# Nanobody mutations against nucleoid-associated protein H7X95_02860

The target is nucleoid-associated protein H7X95_02860 from Myxococcia.

Target sequence: MEDPGDSRSLRDLVQTAQRIQSEVARIKDELSSKTAEGESGGGLVRCVVSGTGEVLEVCIDPTFPTFGPLENTANRKMLEDLIVGAVNVALARAQELAKQEISQVTGGLPMPPGMFGA

Starting nanobody, numbered sequentially along the chain: QVQLVESGGGLVQPGGSLRLSCAASGFGFRMLLAGWYRQAPGKQRELVARFNSGGNTGYADSVKGRFTISGDNAKNTVYLQMNSLKPEDTAVYYCNAFMKNLLIPGDYYDYWGQGTQVTVSS

Predicted complex (target, then binder):
């Protein structure tokens, strides 16, 4: 016969993990409807992502062609770098939103691997 | 750490000239694109001029022929020469710089300066 204290301690641990997992799932669903934005080049490129890190929109300002044609490799590389920059800023902001929401549920511990769809 | 410092603003009569400077301080970065923006009271911030590290420039229609943007990549400094100034040019002028972190691949910064006041009045 197992020690009742050992069985209760294991059951309490499982129940706590299940509560945390349920709260994280709820927050993940809530975060998917929130957005974060990033900009580069003073707004030449803007990116919108969800709170869960899905890229929703990339907007290129119509005035970008004043740098010259995209057939020029330097102009094309500039646009690519601006896109990378705006996306990375937006993603960093989304991660900050998620960290703030999740830290309340985990008591400040890092998010367990795989809880956000991975 | 990167800081952008604007200078060169002030009060000038119509038809006069001013030269704005924007210097990026710090190290471990490369300026890829810089620009000047302005914001008049009650209006949205608008693009004035921009300059990339390859020397390519772009201007708002309202300033073409009067303003010239230039850069000194060695000093990480961008200039805006403003000639034939008009009362409509009165605004706070902001420098913006898009920079690549040379120490962390894939890391970029888009910084704004604090602004410098330009006033054109009789």
């Amino acid at each position: 016969m197992e020690d009742p204290g050992d069985s209760r301690s294991l059951r309490d641990l499982v129940q706590t993990a299940q509560r945390i997992q349920s709260e994280v799932a709820r927050i993940k669903d809530e975060l998917s409807s929130k957005t974060a934005e990033g900009e580069s080049g003073g707004g030449l490129v803007r990116c919108v992502v969800s709170g869960t890190g899905e890229v929703l929109e990339v907007c290129i300002d119509p005035t970008f062609p004043t740098f010259g044609p995209l057939e020029n490799t330097a102009n094309r590389k500039m646009l690519e770098d601006l896109i990378v920059g705006a996306v990375n800023v937006a993603l960093a902001r989304a991660q900050e939103l998620a960290k703030q929401e999740i830290s309340q549920v985990t008591g400040g511990l890092p998010m367990p691997p795989g809880m956000f769809g991975a | 750490q990167v800081q952008l410092v604007e200078s060169g603003g002030g009060l000038v009569q119509p038809g006069g000239s001013l030269r704005l400077s924007c210097a990026a301080s710090g190290f471990g970065f490369r300026m890829l694109l810089a620009g000047w923006y302005r914001q008049a009271p009650g209006k949205q911030r608008e693009l004035v001029a921009r300059f990339n590290s390859g020397g390519n420039t772009g201007y708002a229609d309202s300033v073409k022929g009067r303003f010239t943007i230039s850069g000194d990549n060695a000093k990480n400094t961008v200039y805006l020469q403003m000639n034939s100034l008009k009362p409509e040019d009165t605004a706070v002028y902001y420098c913006n710089a898009f920079m690549k972190n040379l120490l962390i691949p894939g890391d970029y910064y888009d910084y704004w300066g604090q602004g410098t006041q330009v006033t054109v009045s009789s």

All structures and effects on binding described here are computational predictions, not measurements.

## The CDR2 and CDR3 surfaces

What does F51W/T57Y/F98G, spanning CDR2 and CDR3, do to the starting nanobody?

Result: It is predicted to weaken binding greatly, so the starting design remains the template, the best design so far. The variant has no reliable docked position. In the template, F51 and T57 contribute little contact, whereas F98 rests against target S40, D81, L82 and G85. Losing that ring is the likeliest cause, though this variant cannot separate the three mutations.

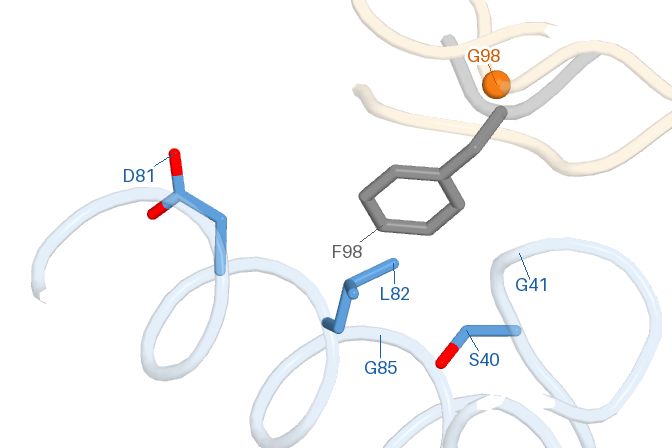
F98G overlaid on the earlier pose near target S40, D81, L82 and G85, with the old side chain gray, the new one orange and target residues blue. The close-ups each come from a single predicted structure, whose polar contacts are dashed; the text counts only contacts that most of the models share.

How does G58I in CDR2 fare together with N96F/D110G in CDR3?

Result: The variant is expected to be a much weaker binder and is set aside. Its placement is uncertain. Template N96 hydrogen-bonds to the backbone of target G42, and D110 to that of G41 and G42, while G58 only grazes target T66. Neither F96 nor G110 has a side chain that can make such bonds, which may contribute.

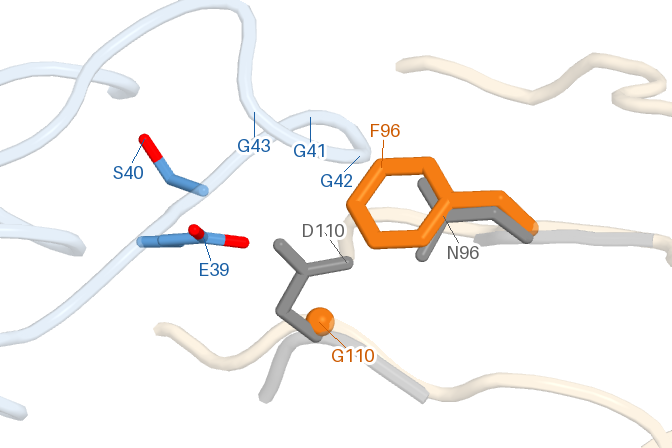
N96F and D110G overlaid on the earlier pose beside target S40, G41 and G42.

What happens when G106E adds an acidic side chain to CDR3?

Result: It is predicted to strengthen binding, and the variant becomes the template. The contacts do not readily explain this: a backbone hydrogen bond to target N88 disappears, and E106 lies near the like charge of target D81. Elsewhere, binder L33 gains contact with target G41 and binder N56 with target F67, but contacts with target G85 and the bond from binder D110 to target G42 are lost.

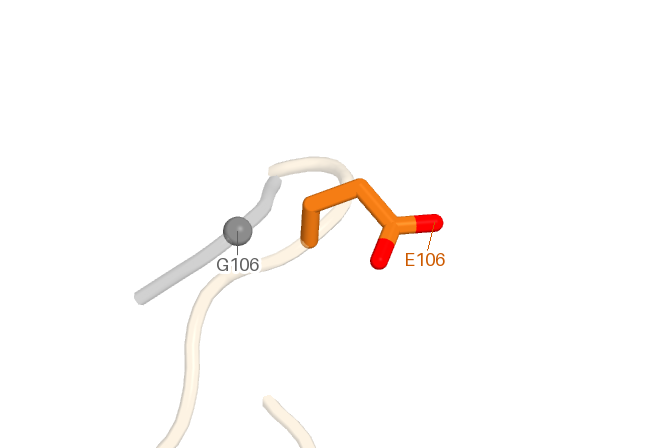
G106E, with no target residue near enough to be drawn.

## The face around target D81 and L82

What does F98G do alone in CDR3?

Result: The modelled interaction gets much weaker, and the template is unchanged. F98 covers target S40, D81 and L82, and without its ring the nanobody has no dependable placement. The ring probably anchors the interface by bridging a target strand and helix. This mutation alone could account for the earlier F51W/T57Y/F98G outcome.

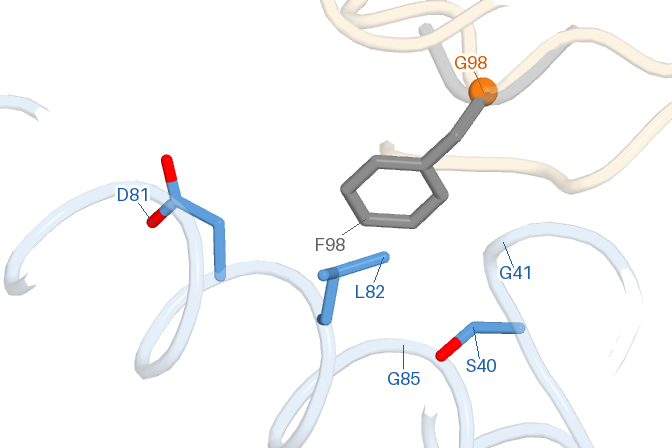
F98G overlaid on the earlier pose, facing target S40, D81 and L82.

How does F98T, with a small branched side chain, compare with the template?

Result: It comes out far behind in the prediction, so F98 stays. No convincing complex emerges. Threonine is probably too short and polar to replace the broad surface that phenylalanine lays across target S40, D81 and L82.

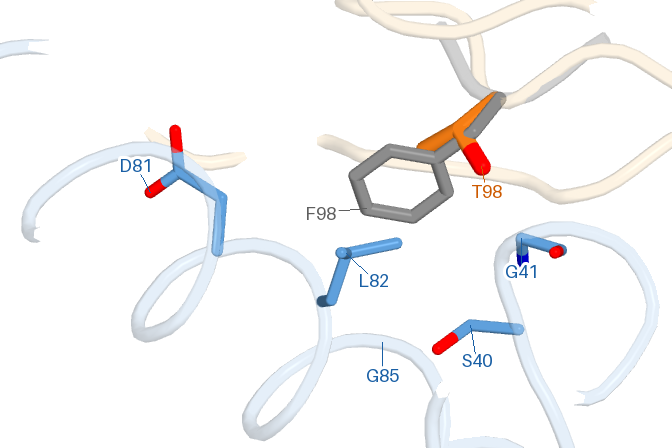
F98T overlaid on the earlier pose, facing target S40, D81 and L82.

What is the effect of L32H in CDR1?

Result: It is predicted to be neutral and is not kept. L32 lies against target D81; histidine retains that contact, adds a hydrogen bond to it and reaches target M78. Neighbouring contacts are traded, with binder L33 gaining target M78 but losing G41, and binder N52 losing target M78. An extra hydrogen bond need not bring a net gain.

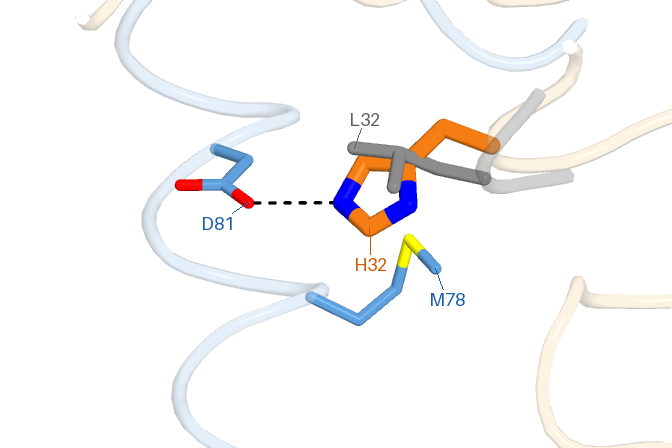
L32H beside target M78 and D81.

What about L33M, one residue along in CDR1?

Result: The variant is expected to be a weaker binder, and L33 is retained. Leucine touches target G41, F67 and L82. Methionine keeps F67 but exchanges the other two for L44 and M78. Both side chains are hydrophobic, so shape probably matters, with branched leucine fitting better than a longer, flexible chain.

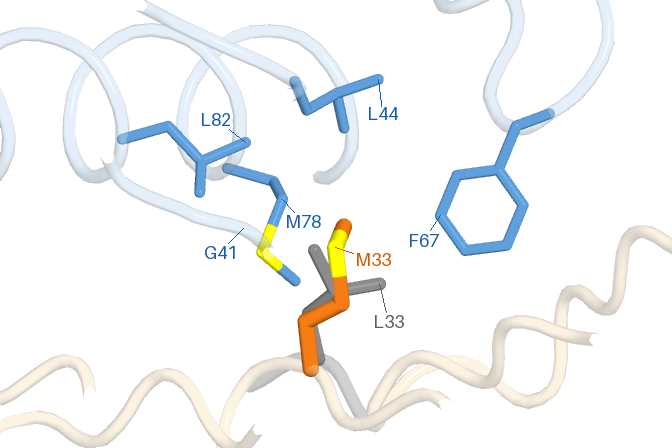
L33M among target G41, L44, F67, M78 and L82.

## CDR2 against target F67 and N75

How does N52K, a longer and positively charged side chain in CDR2, affect the interface?

Result: It is predicted to be deleterious, leaving the template as it is. Like asparagine, lysine contacts target F67 and M78, and it adds a hydrogen bond to target N75. However, binder L33 loses target L82. Accommodating the long chain may disturb nearby hydrophobic packing.

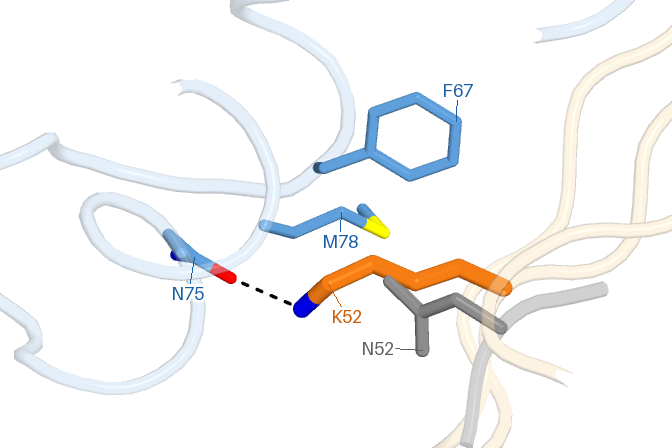
N52K near target F67, N75 and M78.

What follows from adding a methyl group to CDR2 with G54A?

Result: The modelled interaction gets stronger, and G54A joins the template. Glycine has no consistent target contact, while alanine just brushes target A74 and N75. Binder Y108 also regains target G85. So little new contact is an incomplete explanation, and alanine may help by restricting the loop's flexibility.

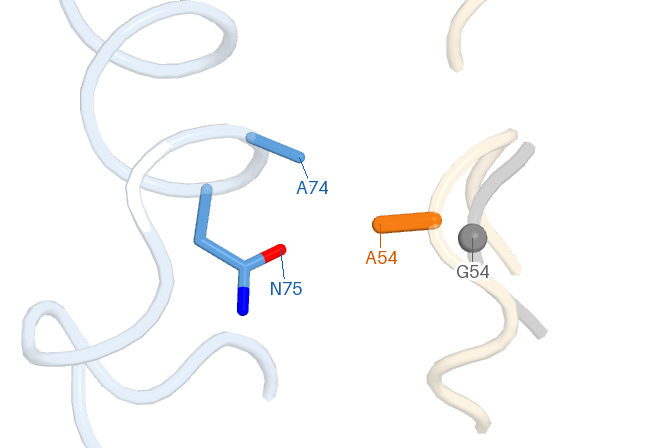
G54A beside target A74 and N75.

What does M31L/N52T/N101D, one mutation in each CDR, do?

Result: It comes out behind in the prediction and is dropped. Positions 31 and 101 make no lasting target contact before or after. In the current template N52 hydrogen-bonds to target N75; threonine loses that bond while keeping target F67 and M78. This may contribute, but indirect effects from the other mutations remain possible.

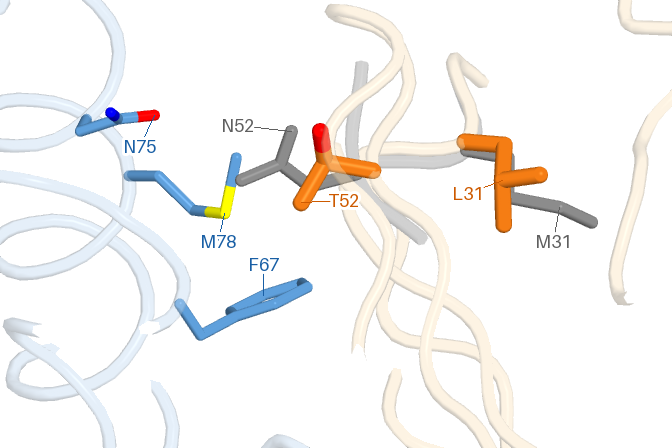
N52T and M31L, shown with target F67, N75 and M78.

How does the consecutive CDR2 set N56I/T57M/G58K fare?

Result: It is predicted to weaken binding sharply and is not carried forward. Isoleucine keeps the contact of N56 with target F67 but cannot form its hydrogen bond to target N75. Positions 57 and 58 lose their faint touch on target F67. Binder N52 also loses its bond to target N75, and binder L33 its contact with target L82. A new bond from binder R50 to target T63 apparently does not compensate, though no single mutation can be blamed.

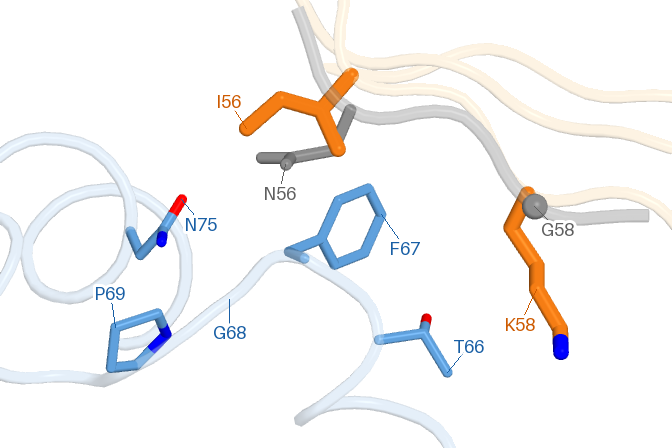
N56I and G58K near target T66, F67, G68 and N75.

## The hydrophobic patch and the glycine loop

What happens when R50Y places an aromatic ring in CDR2?

Result: The variant is expected to be a far weaker binder, so R50 remains. No trustworthy binding position is found. Arginine lies along target L44 and F67, showing that a charged residue can also provide packing. A rigid ring probably cannot follow the same path.

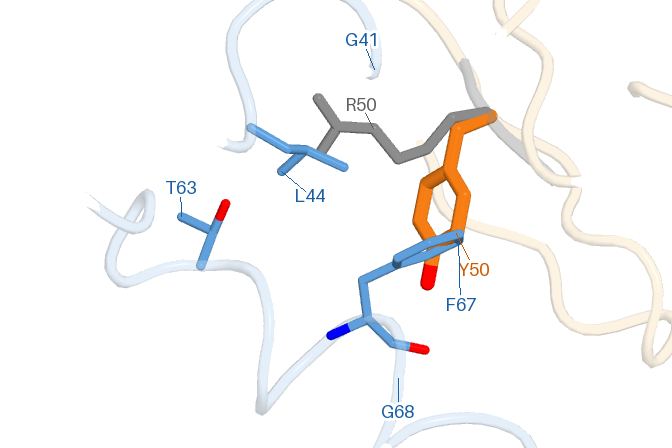
R50Y overlaid on the earlier pose near target L44, T63 and F67.

What does lengthening a CDR3 amide through N96Q change?

Result: The predicted effect is neutral, and the template keeps N96. Its hydrogen bond to the backbone of target G42 gives way to glutamine packing against target G41 and G42. Framework residue Y37 of the binder loses its hold on both glycines, while binder L33 gains target M78. The gains and losses appear to cancel.

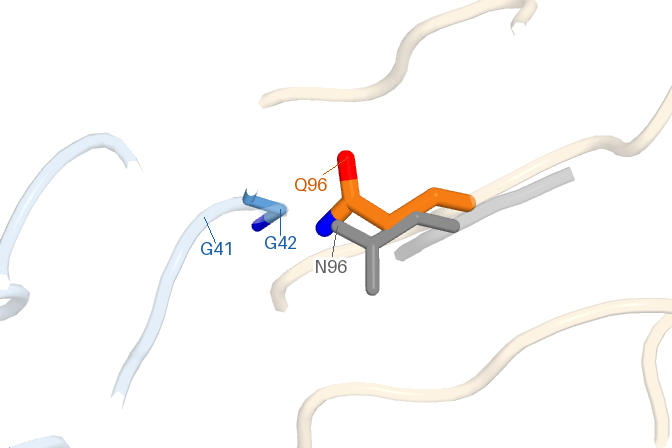
N96Q beside target G41 and G42.

## Contacts along the CDR loops

How does N52Y/G58V/F98L, in CDR2 and CDR3, compare with the template?

Result: It is predicted to be strongly deleterious and is discarded. The variant cannot be placed with confidence. Tyrosine might crowd the space N52 occupies by target F67, N75 and M78, and leucine offers target S40, D81 and L82 less surface than F98 does. G58 has only marginal contact. The individual effects remain unresolved.

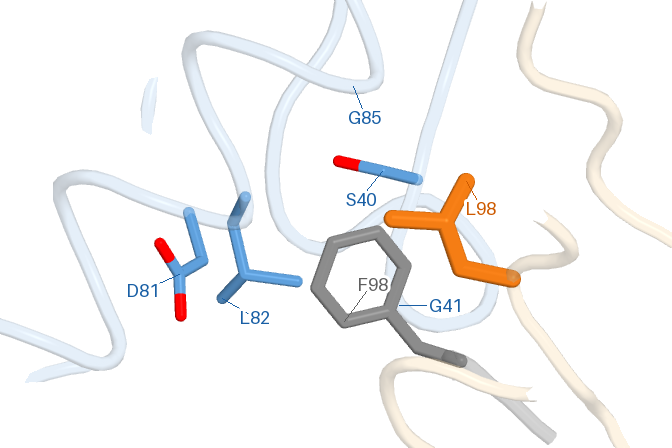
F98L with target S40, D81 and L82.

What does N52S/A54S/T57Y do within CDR2?

Result: It comes out ahead in the prediction, and all three mutations enter the template. S52 keeps target F67 but gives up M78 and the hydrogen bond to N75. S54 now bonds to target N75 and packs against A74, where alanine only brushed both. Y57, like threonine, scarcely meets target F67. The bond to N75 thus moves along the loop, possibly to a better geometry, but the credit belongs to the set.

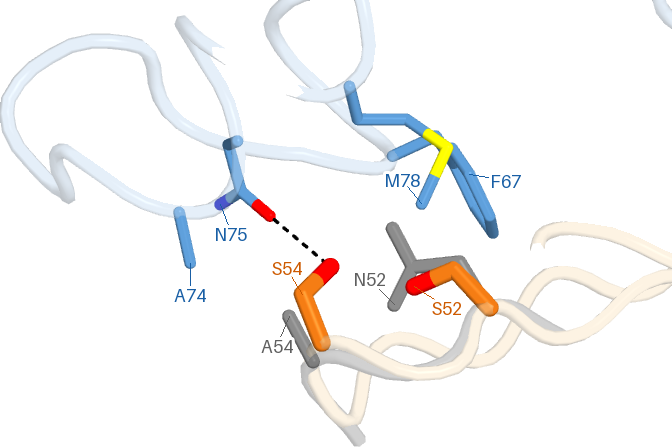
N52S and A54S near target F67, A74, N75 and M78.

What is the effect of removing a CDR3 negative charge with E106H?

Result: The modelled interaction is about as strong as before, so E106 stays. Histidine removes the like-charge pairing with target D81 and lightly touches target V84 and N88. Any repulsion from glutamate therefore seems to cost little.

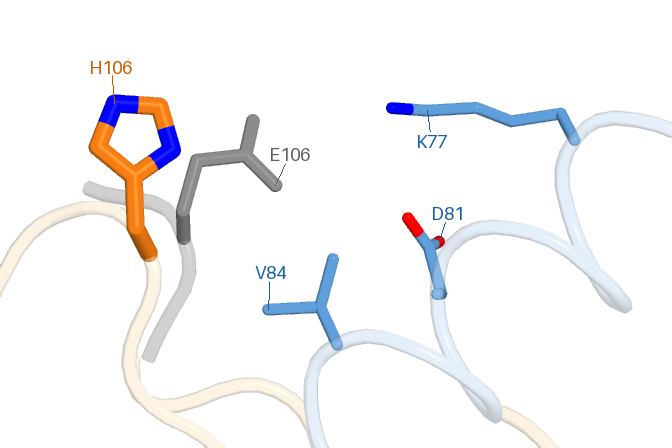
E106H near target K77, D81 and V84.

How does shortening the CDR2 arginine with R50S play out?

Result: The variant is expected to be a much weaker binder and is not adopted. Serine hydrogen-bonds to target T66 but gives up the packing on target L44 and F67. Binder L33 moves from target G41 and F67 to T66, and binder S52 also loses target F67. Together with R50Y, this suggests that arginine's length and flexibility support the surrounding contacts.

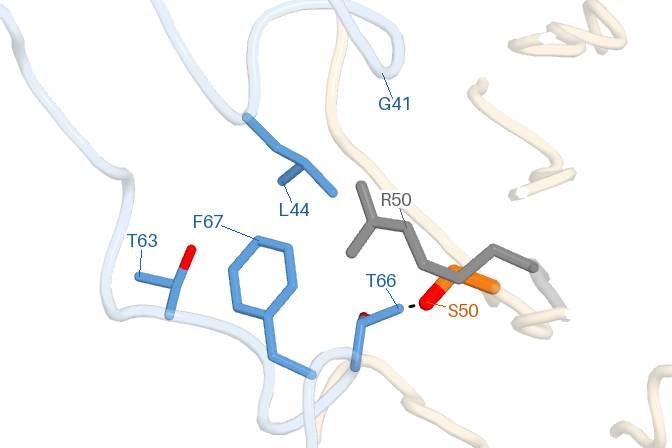
R50S near target L44, T66 and F67.

What does an aromatic ring in CDR3 do in E106Y?

Result: It is predicted to be neutral, and the template stands. Tyrosine removes the charge near target D81 and only skims target V84 and N88. Since glutamate, histidine and tyrosine perform alike, the earlier gain may come from replacing a flexible glycine rather than from any specific contact.

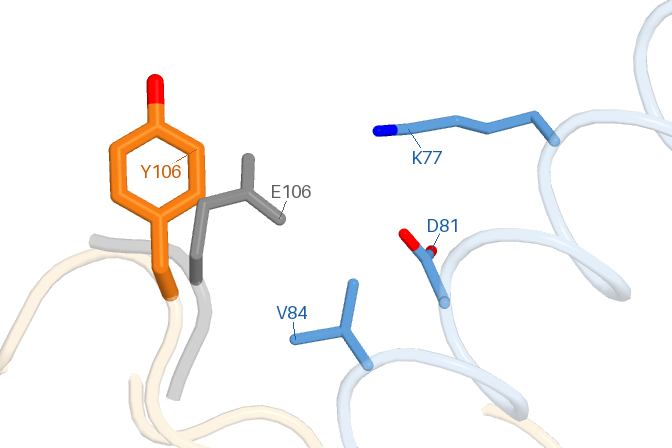
E106Y near target K77, D81 and V84.

## What the target favors

The best design carries N52S/G54S/T57Y/G106E relative to the start. It is expected to be a much stronger binder, and its interface is modelled with confidence.

Best nanobody sequence: QVQLVESGGGLVQPGGSLRLSCAASGFGFRMLLAGWYRQAPGKQRELVARFSSSGNYGYADSVKGRFTISGDNAKNTVYLQMNSLKPEDTAVYYCNAFMKNLLIPEDYYDYWGQGTQVTVSS

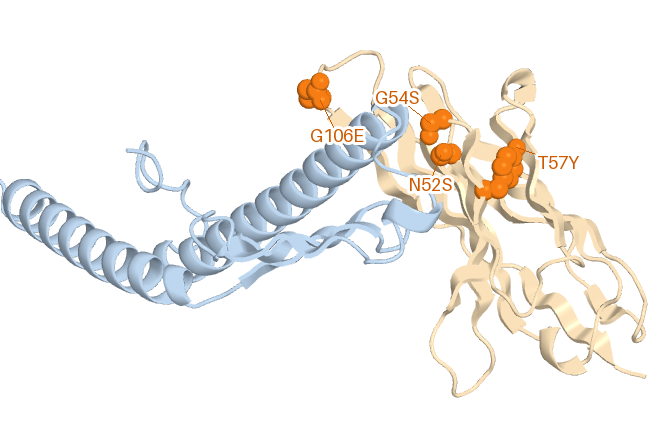
The whole complex, with the target pale blue, the binder pale orange and side chains that differ from the start as orange spheres.

The predictions favor a core of three binder residues: aromatic F98 across target S40, D81 and L82; branched L33 against target G41, F67 and L82; and long, flexible R50 along target L44 and F67.

Around this core, they favor polar groups placed for hydrogen bonding. Binder Y37, N96 and D110 meet the backbone of the target's G41 and G42 loop, with W112 packed alongside. Binder Y108 bonds to target D81 and covers V84 and G85. Small polar residues suit CDR2, where S52 touches target F67, and S54 and N56 both bond to target N75.

The models tolerate histidine at binder position 32, glutamine at 96, and glutamate, histidine or tyrosine at 106. They argue against shrinking F98, replacing R50 with serine or tyrosine, methionine at 33 and lysine at 52. Less certainly, because the evidence comes from combined mutations, they also disfavor removing the polar groups that face target N75 and the glycine loop.